How does a binder get a grip on a surface where so much of the chemistry is backbone and polar side chains? That is the problem at this site on an adhesin from Enterobacterales. It offers glycines, serines, amides and charged groups, with a leucine and a valine among them, spread over loops, strands and helices. Our binder is a nanobody of 122 residues. All the structures and outcomes here come from computation, and none has been tested by experiment.

The target sequence is: MAEGRDNRLPIPETTVAGNGLKIESNSKHTPGAQGFRPNAGIEPRDSLSIFEGSVSIDSDKHRYAKDSNGHIHRFSPNNTGVYHWSGSTGDSKNKLELTGKVKSRLQKQEGWKIK

The starting nanobody is: EVQLVESGGGVVQPGRSLRLSCAASGFTISGYPMHWVRQAPGKGLEWIGNIFPFGGTNYNPSLKSLVTISRDDSTNTLYLQMNSLRAEDTAIYYCARYGGSGSYRLRGMASWGKGTLVTVSS

Computed backbone of the complex, before any changes:
């Protein structure tokens, strides 16, 4: 579960990531945070590091990253272009479902194997 | 598929300027930090600089006055302008796409071109 008593967001304020893009956490994804929704999916504590390896694909506003377990994470932009974690294929309660088109584009562009 | 192809290398005289190109295909370069790196004969890799998605640039302090990195999004092409070339600028020049996981200078490069050779010789 969470280490110690830290209920703070993984990315508590708008941060310029190492890829030059802006990101912050949405509190609905963090246990113990205000507005937490238990079935919305749990943002990993290392979501900033995961985001730094994210890729974009044509005609898709989201960015995607593959973690060391092979799960795909999605990051979605808000109206001002700031990204937030919006799901992963490894989340047991709210499993991210990628369309066949998204899977195919990621496989073609990046060589990822996606089930 | 991600592909990067450098061009514009060749033999140039000292004191001259040269612009290198890096044509990207299989991805849109404006979505990633893009980097230039060089390797002189018998030496390790030397980071030259980068350009971020929003257009900001950073340079190796030792090269800052001699180089400029730019990007043309309409042609998906990265450029390196080099001025006042010297013999010690002889190197293979590579472009690379940042892939995450350790963003300081040379760390985190996921995709590299094959390089283009620049020889500065009288």
């Amino acid at each position: 579960m969470a280490e110690g008593r830290d209920n703070r967001l993984p990315i508590p304020e708008t941060t310029v990531a190492g890829n030059g893009l802006k990101i912050e956490s949405n509190s609905k994804h963090t246990p113990g945070a205000q507005g937490f929704r238990p079935n919305a999916g749990i943002e990993p504590r290392d979501s900033l590091s995961i985001f730094e390896g994210s890729v974009s694909i044509d005609s898709d506003k989201h960015r995607y990253a593959k973690d060391s377990n092979g799960h795909i994470h999605r990051f979605s932009p808000n109206n001002t272009g700031v990204y937030h974690w919006s799901g992963s294929t490894g989340d047991s309660k709210n499993k991210l479902e990628l369309t066949g088109k998204v899977k195919s584009r990621l496989q073609k562009q990046e060589g990822w194997k996606i089930k | 598929e991600v592909q990067l192809v450098e061009s514009g290398g060749g033999v140039v005289q000292p004191g001259r300027s040269l612009r290198l190109s890096c044509a990207a295909s299989g991805f849109t370069i404006s979505g990633y930090p893009m980097h230039w790196v060089r390797q002189a004969p018998g030496k390790g890799l030397e980071w030259i600089g980068n350009i971020f998605p929003f257009g900001g640039t950073n340079y190796n302090p030792s090269l800052k006055s001699l180089v400029t990195i730019s990007r043309d999004d309409s042609t998906n092409t990265l450029y390196l302008q080099m001025n006042s070339l010297r013999a010690e600028d002889t190197a293979i020049y590579y472009c690379a796409r940042y892939g995450g996981s350790g963003s300081y200078r040379l760390r985190g490069m996921a995709s590299w071109g094959k390089g283009t050779l620049v020889t500065v010789s009288s």

Numbering is sequential along each chain, with no antibody scheme applied. In the starting model, the binder's Glu1 and Val2 make backbone hydrogen bonds with the target's helical Lys108 and Gln109, and Val2 and Phe27 rest against that glutamine. CDR1 reaches the target's Asn19, Val55, Ser56, Asp58 and Arg63, while CDR2 covers its Asn19 through Leu21. From CDR3, Arg97 forms a salt bridge with target Glu110, and Tyr98 lies across target Gly18, Asn19 and Glu52. Each variant adds one edit to the running best and is compared with it.

We begin in CDR2 with Phe52Ser, which scores far below the starting design. The phenylalanine lies against target Asn19 and Gly20, and with serine there, the binder cannot be placed reliably. A flat ring suits an amide and an exposed stretch of backbone, and serine probably covers too little of them.

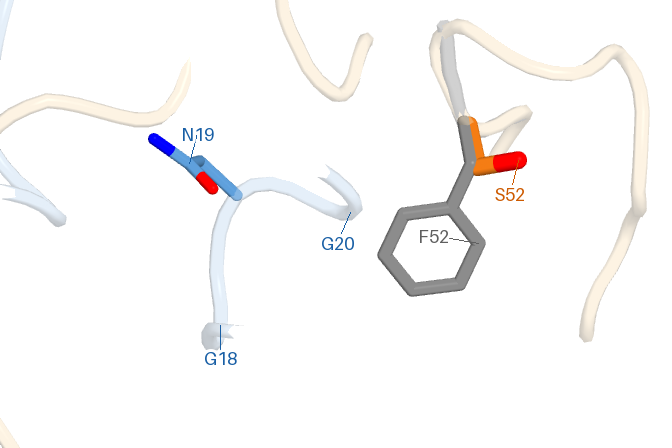
Phe52Ser laid onto the earlier pose, with the old side chain in gray, the new one in orange and target Gly18, Asn19 and Gly20 in blue. In every panel, a dashed line is a polar contact in that particular model; only those that persist from model to model count as bonds in the text.

Phe52His also scores far below the start. Histidine keeps a ring where phenylalanine meets target Asn19 and Gly20, yet no convincing complex emerges. It is smaller and more polar, which suggests that the ring's size or hydrophobicity matters as well as its flatness.

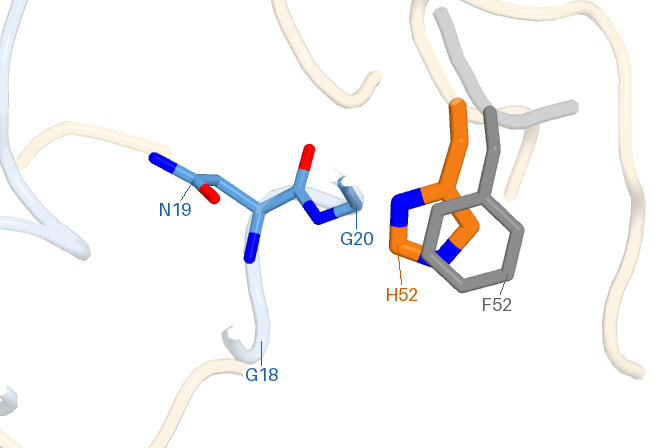
Phe52His beside target Gly18, Asn19 and Gly20.

In CDR3, Gly100Ser lands far below the starting design. The glycine only grazes target Glu52 and Gly53, and the serine variant has no dependable placement. So light a contact explains little, but glycine may allow a backbone shape or a close approach that a side chain disturbs.

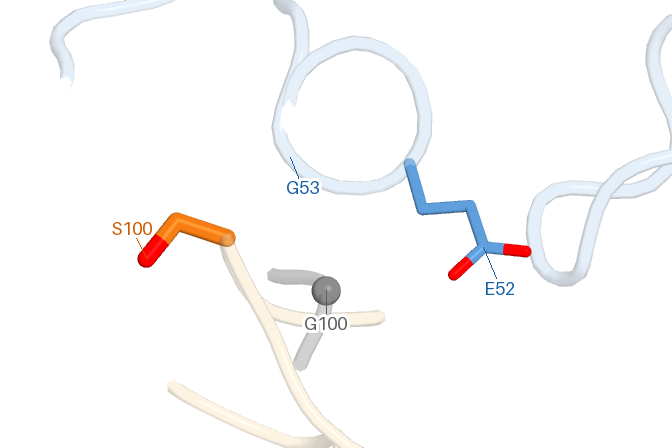
Gly100Ser near target Glu52 and Gly53.

Pro33Asn, in CDR1, scores above the start and becomes the running best. Proline rests on target Asn19, and asparagine keeps that contact while adding a hydrogen bond to the backbone of target Gly18. Elsewhere, binder Tyr32 gains a hydrogen bond to target Ser56, and binder Tyr98 gains one to target Glu52. An amide is a natural partner for exposed backbone, though the benefit may also come from how the neighbouring residues settle.

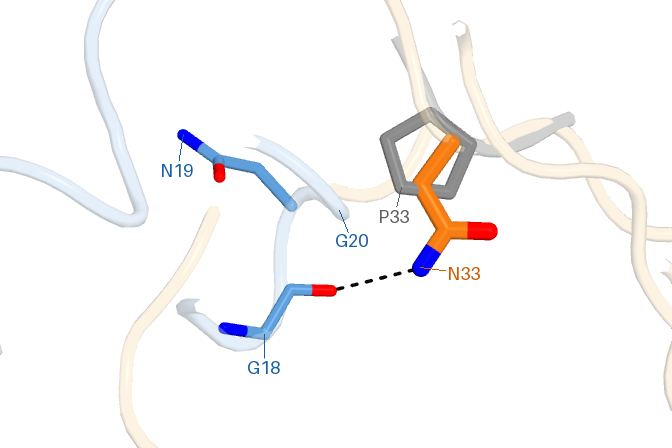
Pro33Asn with target Gly18, Asn19 and Gly20.

With Asn33 carried forward, Tyr98Arg scores far below the running best. The tyrosine spans target Gly18, Asn19 and Glu52 and hydrogen bonds to the glutamate. You might expect arginine to pair with that acid, but the model finds no trustworthy arrangement. Complementary charge apparently cannot replace the fit of the ring.

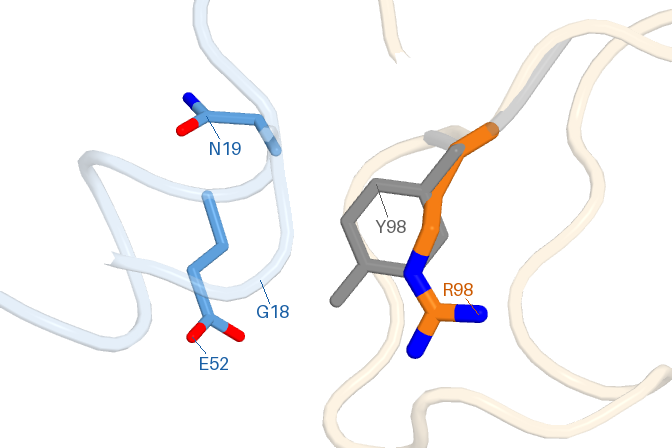
Tyr98Arg laid onto the earlier pose, with target Gly18, Asn19 and Glu52.

Gly100Thr comes in far below the running best. Glycine's faint contact with target Glu52 and Gly53 gives way to a threonine with no lasting partner, and binder Tyr98 loses its hydrogen bond to Glu52. A branched side chain may bend CDR3 into a less suitable shape.

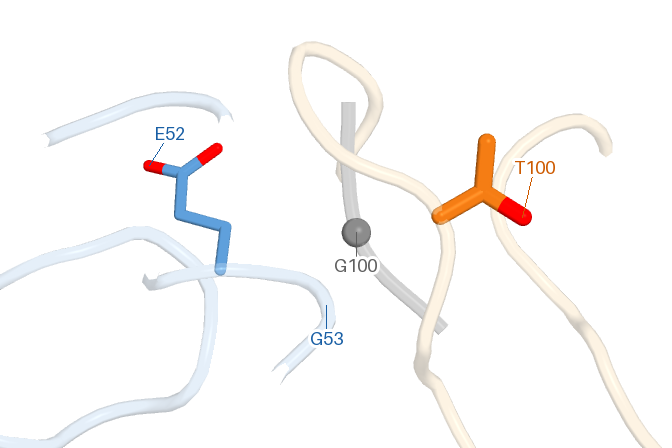
Gly100Thr beside target Glu52 and Gly53.

One residue along, Ser101Met scores about level with the running best, so serine stays. The serine brushes target Ser49 and Glu52, and the methionine brushes only Glu52. Neither is closely engaged, which is presumably why such a change in length and polarity matters so little.

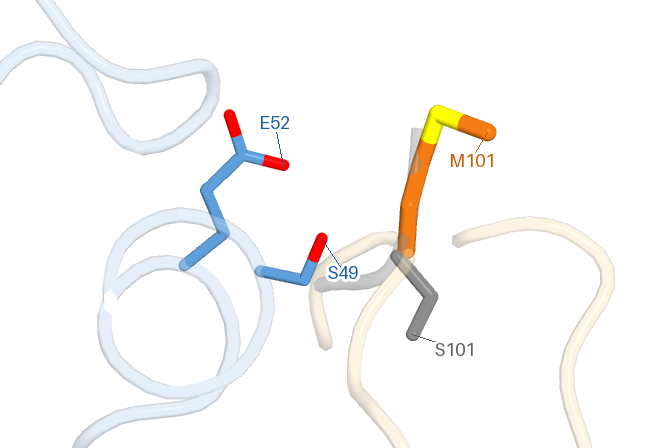
Ser101Met near target Ser49 and Glu52.

Gly99Ile falls far below the running best. Like glycine, isoleucine skims target Glu52 and Gly53, and it also just reaches Val55. Meanwhile, hydrogen bonds disappear from binder Thr28 to target Asp58, from binder Tyr32 to target Ser56, and from binder Tyr98 to target Glu52. The added bulk seems to unsettle both CDR1 and CDR3 while offering little packing in return.

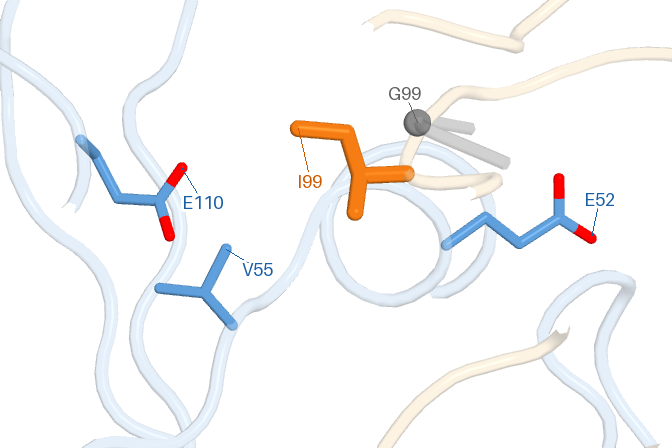
Gly99Ile with target Glu52, Val55 and Glu110.

Back in CDR2, Pro53Phe scores far below the running best. Proline sits against Gly20 and Leu21 on a target strand, whereas the phenylalanine variant cannot be positioned with confidence. Although leucine is a reasonable neighbour for an aromatic ring, this position may need proline's compactness or its restraint on the backbone.

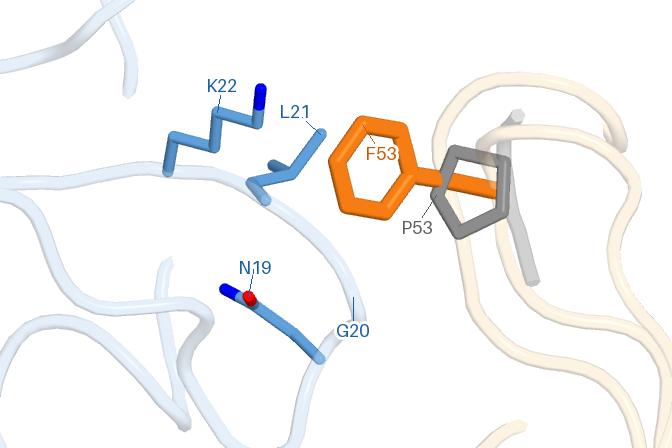
Pro53Phe laid onto the earlier pose, with target Asn19, Gly20, Leu21 and Lys22.

With Tyr98Asp, the design drops far below the running best. The ring that covers target Gly18, Asn19 and Glu52 is gone, and the complex becomes uncertain. Aspartate is probably too short to span that patch, and it would bring a negative charge toward the glutamate.

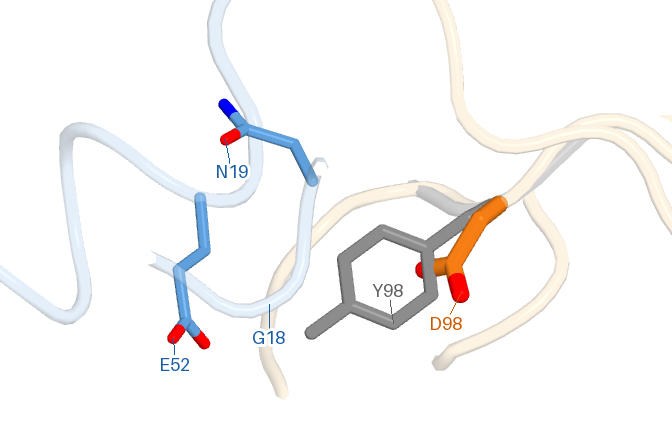
Tyr98Asp superimposed on the earlier pose, beside target Gly18, Asn19 and Glu52.

Tyr98Leu, too, scores far below the running best. Of tyrosine's packing and hydrogen bonding, only a glancing contact with target Gly18 remains. The losses extend further, to binder Glu1's backbone bond with target Lys108, binder Phe27's packing against target Gln109, and a hydrogen bond from binder Tyr32 to target Ser56. Hydrophobicity alone appears insufficient here, and the tyrosine may help seat the whole binder.

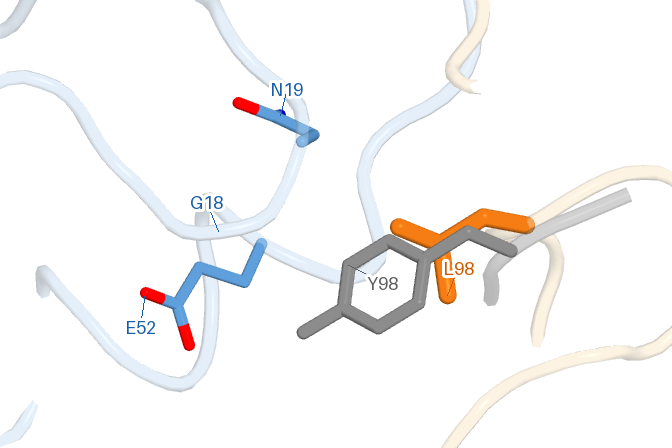
Tyr98Leu with target Gly18, Asn19 and Glu52.

In CDR1, Thr28Asn roughly ties with the running best and is not kept. Threonine hydrogen bonds to target Asp58, while asparagine hardly reaches it. That bond seems to contribute little, perhaps because water can satisfy these polar groups about as well.

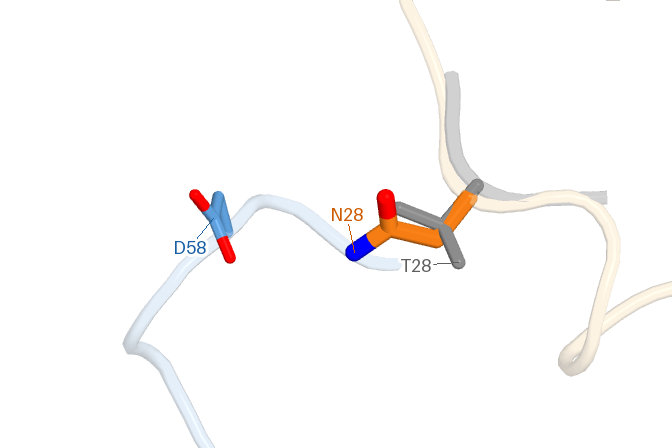
Thr28Asn beside target Asp58.

Tyr32Phe scores above the running best and takes its place. Tyrosine packs against target Val55 and hydrogen bonds to Ser56, including its backbone, and to Gln109. Phenylalanine keeps only the valine contact, so the contacts alone do not explain the gain. One possibility is that the hydroxyl's bonds fail to repay the cost of taking it out of water, while a plain ring suits the nonpolar valine.

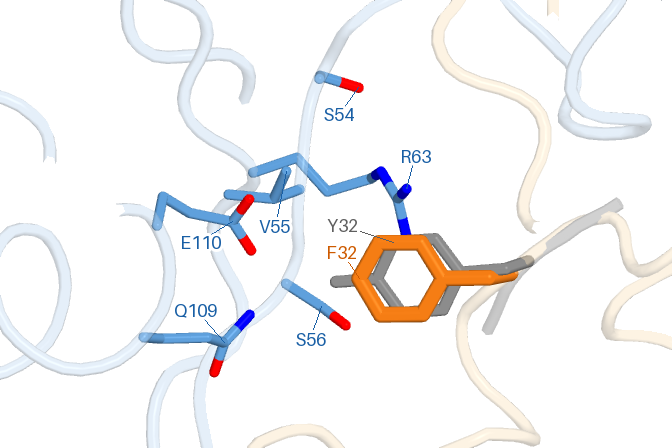
Tyr32Phe among target Ser54, Val55, Ser56, Arg63, Gln109 and Glu110.

Now that the running best carries Phe32 and Asn33, Gly100Thr returns and scores below it. Again, glycine's slight touch on target Glu52 and Gly53 is replaced by no persistent contact. The penalty is smaller in this background, but together with the serine result it points to a loop that prefers no side chain here.

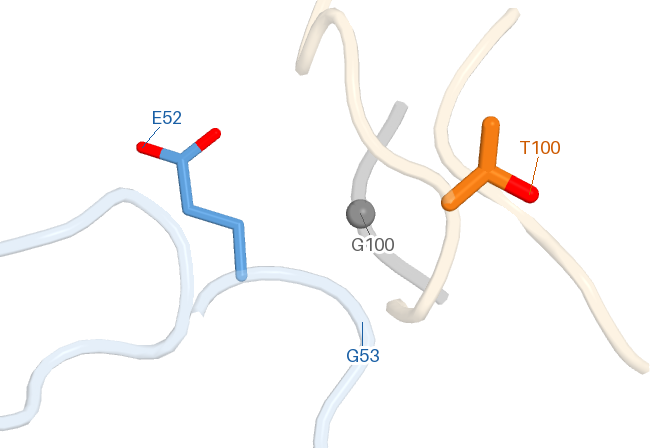
Gly100Thr with target Glu52 and Gly53.

Further along CDR3, Arg105Tyr scores far below the running best. The arginine has no stable contact with the target, yet replacing it leaves the binder's placement unresolved. The interface contacts offer no explanation, although an effect on loop shape or overall charge is conceivable.

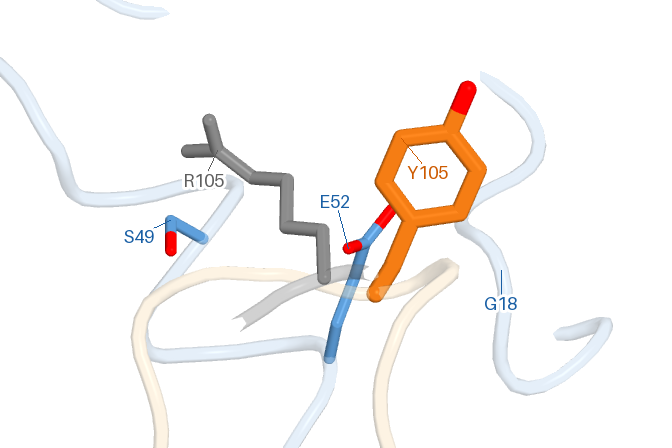
Arg105Tyr laid onto the earlier pose, with target Gly18, Ser49 and Glu52.

Gly99Lys puts the design far below the running best. Where glycine lightly meets target Glu52 and Gly53, lysine finds no consistent partner, despite its positive charge. The binder shifts, and its Tyr98 loses both packing and hydrogen bonding with target Glu52. Since isoleucine also does badly here, lack of room is a plausible common cause.

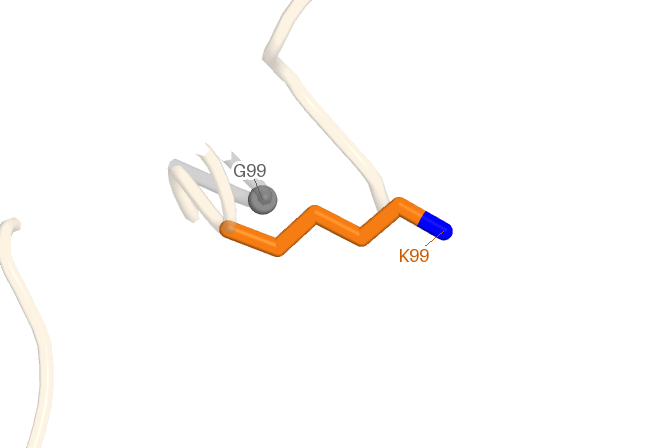
Gly99Lys with the old binder laid onto the new pose and no target residue close enough to draw.

Pro53Phe, now in the Phe32 background, again scores far below the running best. Proline rests against target Leu21, and phenylalanine once more yields no reliable complex. The repetition suggests a local problem of size or loop geometry that the edit in CDR1 does not relieve.

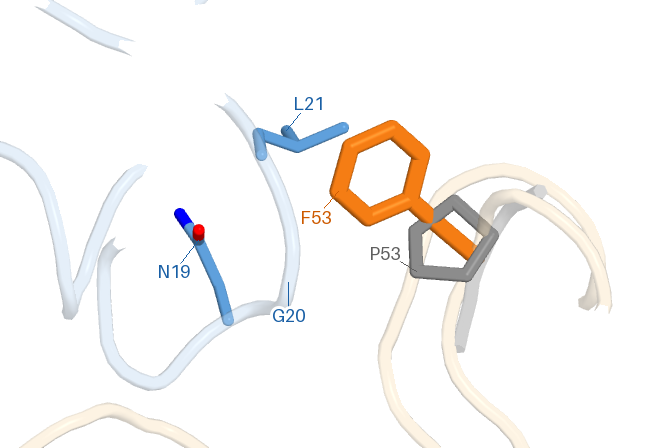
Pro53Phe superimposed on the earlier pose, near target Asn19, Gly20 and Leu21.

Met109Leu, in CDR3, scores above the running best and is carried forward. Neither side chain keeps up any contact with the target, so direct interactions do not account for this. Leucine is similarly hydrophobic but less flexible, and it may support the loop from within the nanobody.

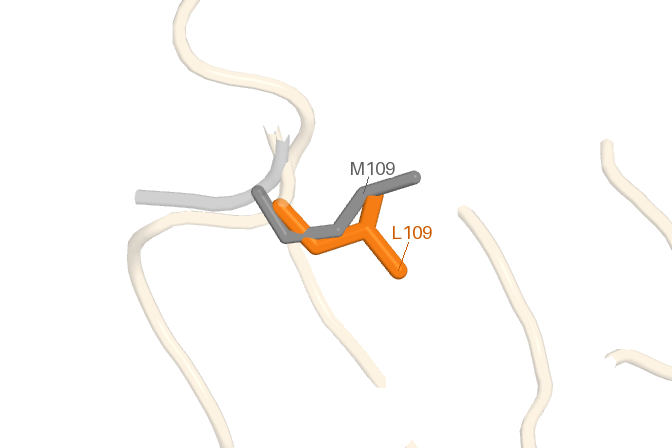
Met109Leu, with no target residue near enough to be shown.

Pro53Lys scores far below this new running best. Proline's contact with target Leu21 gives way to a complex that cannot be modelled with any certainty. A long, charged chain is an unlikely match for leucine, and since phenylalanine fares badly too, the small, rigid ring is probably what matters.

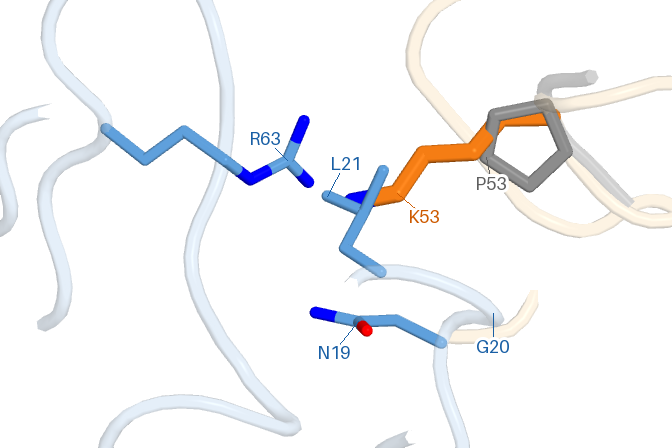
Pro53Lys laid onto the earlier pose, with target Asn19, Gly20, Leu21 and Arg63.

The best design overall is Tyr32Phe + Pro33Asn + Met109Leu. It scores far above the start, and its interface is predicted with confidence. In this model, binder Phe54 also lies against target Leu21, and binder Ser103 against target Gly18.

Its sequence is: EVQLVESGGGVVQPGRSLRLSCAASGFTISGFNMHWVRQAPGKGLEWIGNIFPFGGTNYNPSLKSLVTISRDDSTNTLYLQMNSLRAEDTAIYYCARYGGSGSYRLRGLASWGKGTLVTVSS

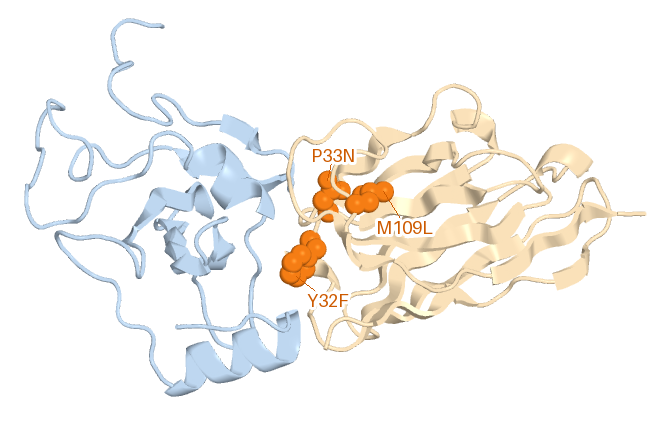
The whole final complex, with the target in pale blue, the binder in pale orange and the side chains changed by Tyr32Phe + Pro33Asn + Met109Leu as orange spheres.

So what does this target want from a binder? Along its stretch from Gly18 to Leu21, the predictions favor a close cover: phenylalanine at binder position 52, compact proline at 53, and asparagine at 33 to hydrogen bond with the backbone. They favor tyrosine at 98, bridging that stretch and target Glu52, and a plain phenylalanine ring at 32 against target Val55. Within CDR3, they favor glycine at 99 and 100, arginine at 105 and leucine at 109, although these make little or no direct contact.

The best model also retains the binder's N-terminal backbone bonds to the target helix, Phe27 against target Gln109, Gly31's bond to target Arg63 and Arg97's salt bridge to target Glu110, but no variant tests those positions. Binder positions 28 and 101 tolerate the substitutions tried. The edits to avoid, by these predictions, are those that put side chains on the CDR3 glycines at 99 and 100, exchange the rings at 52, 53 and 98 for other shapes or charges, or treat a residue such as Arg105 as dispensable because it has no steady partner on the target.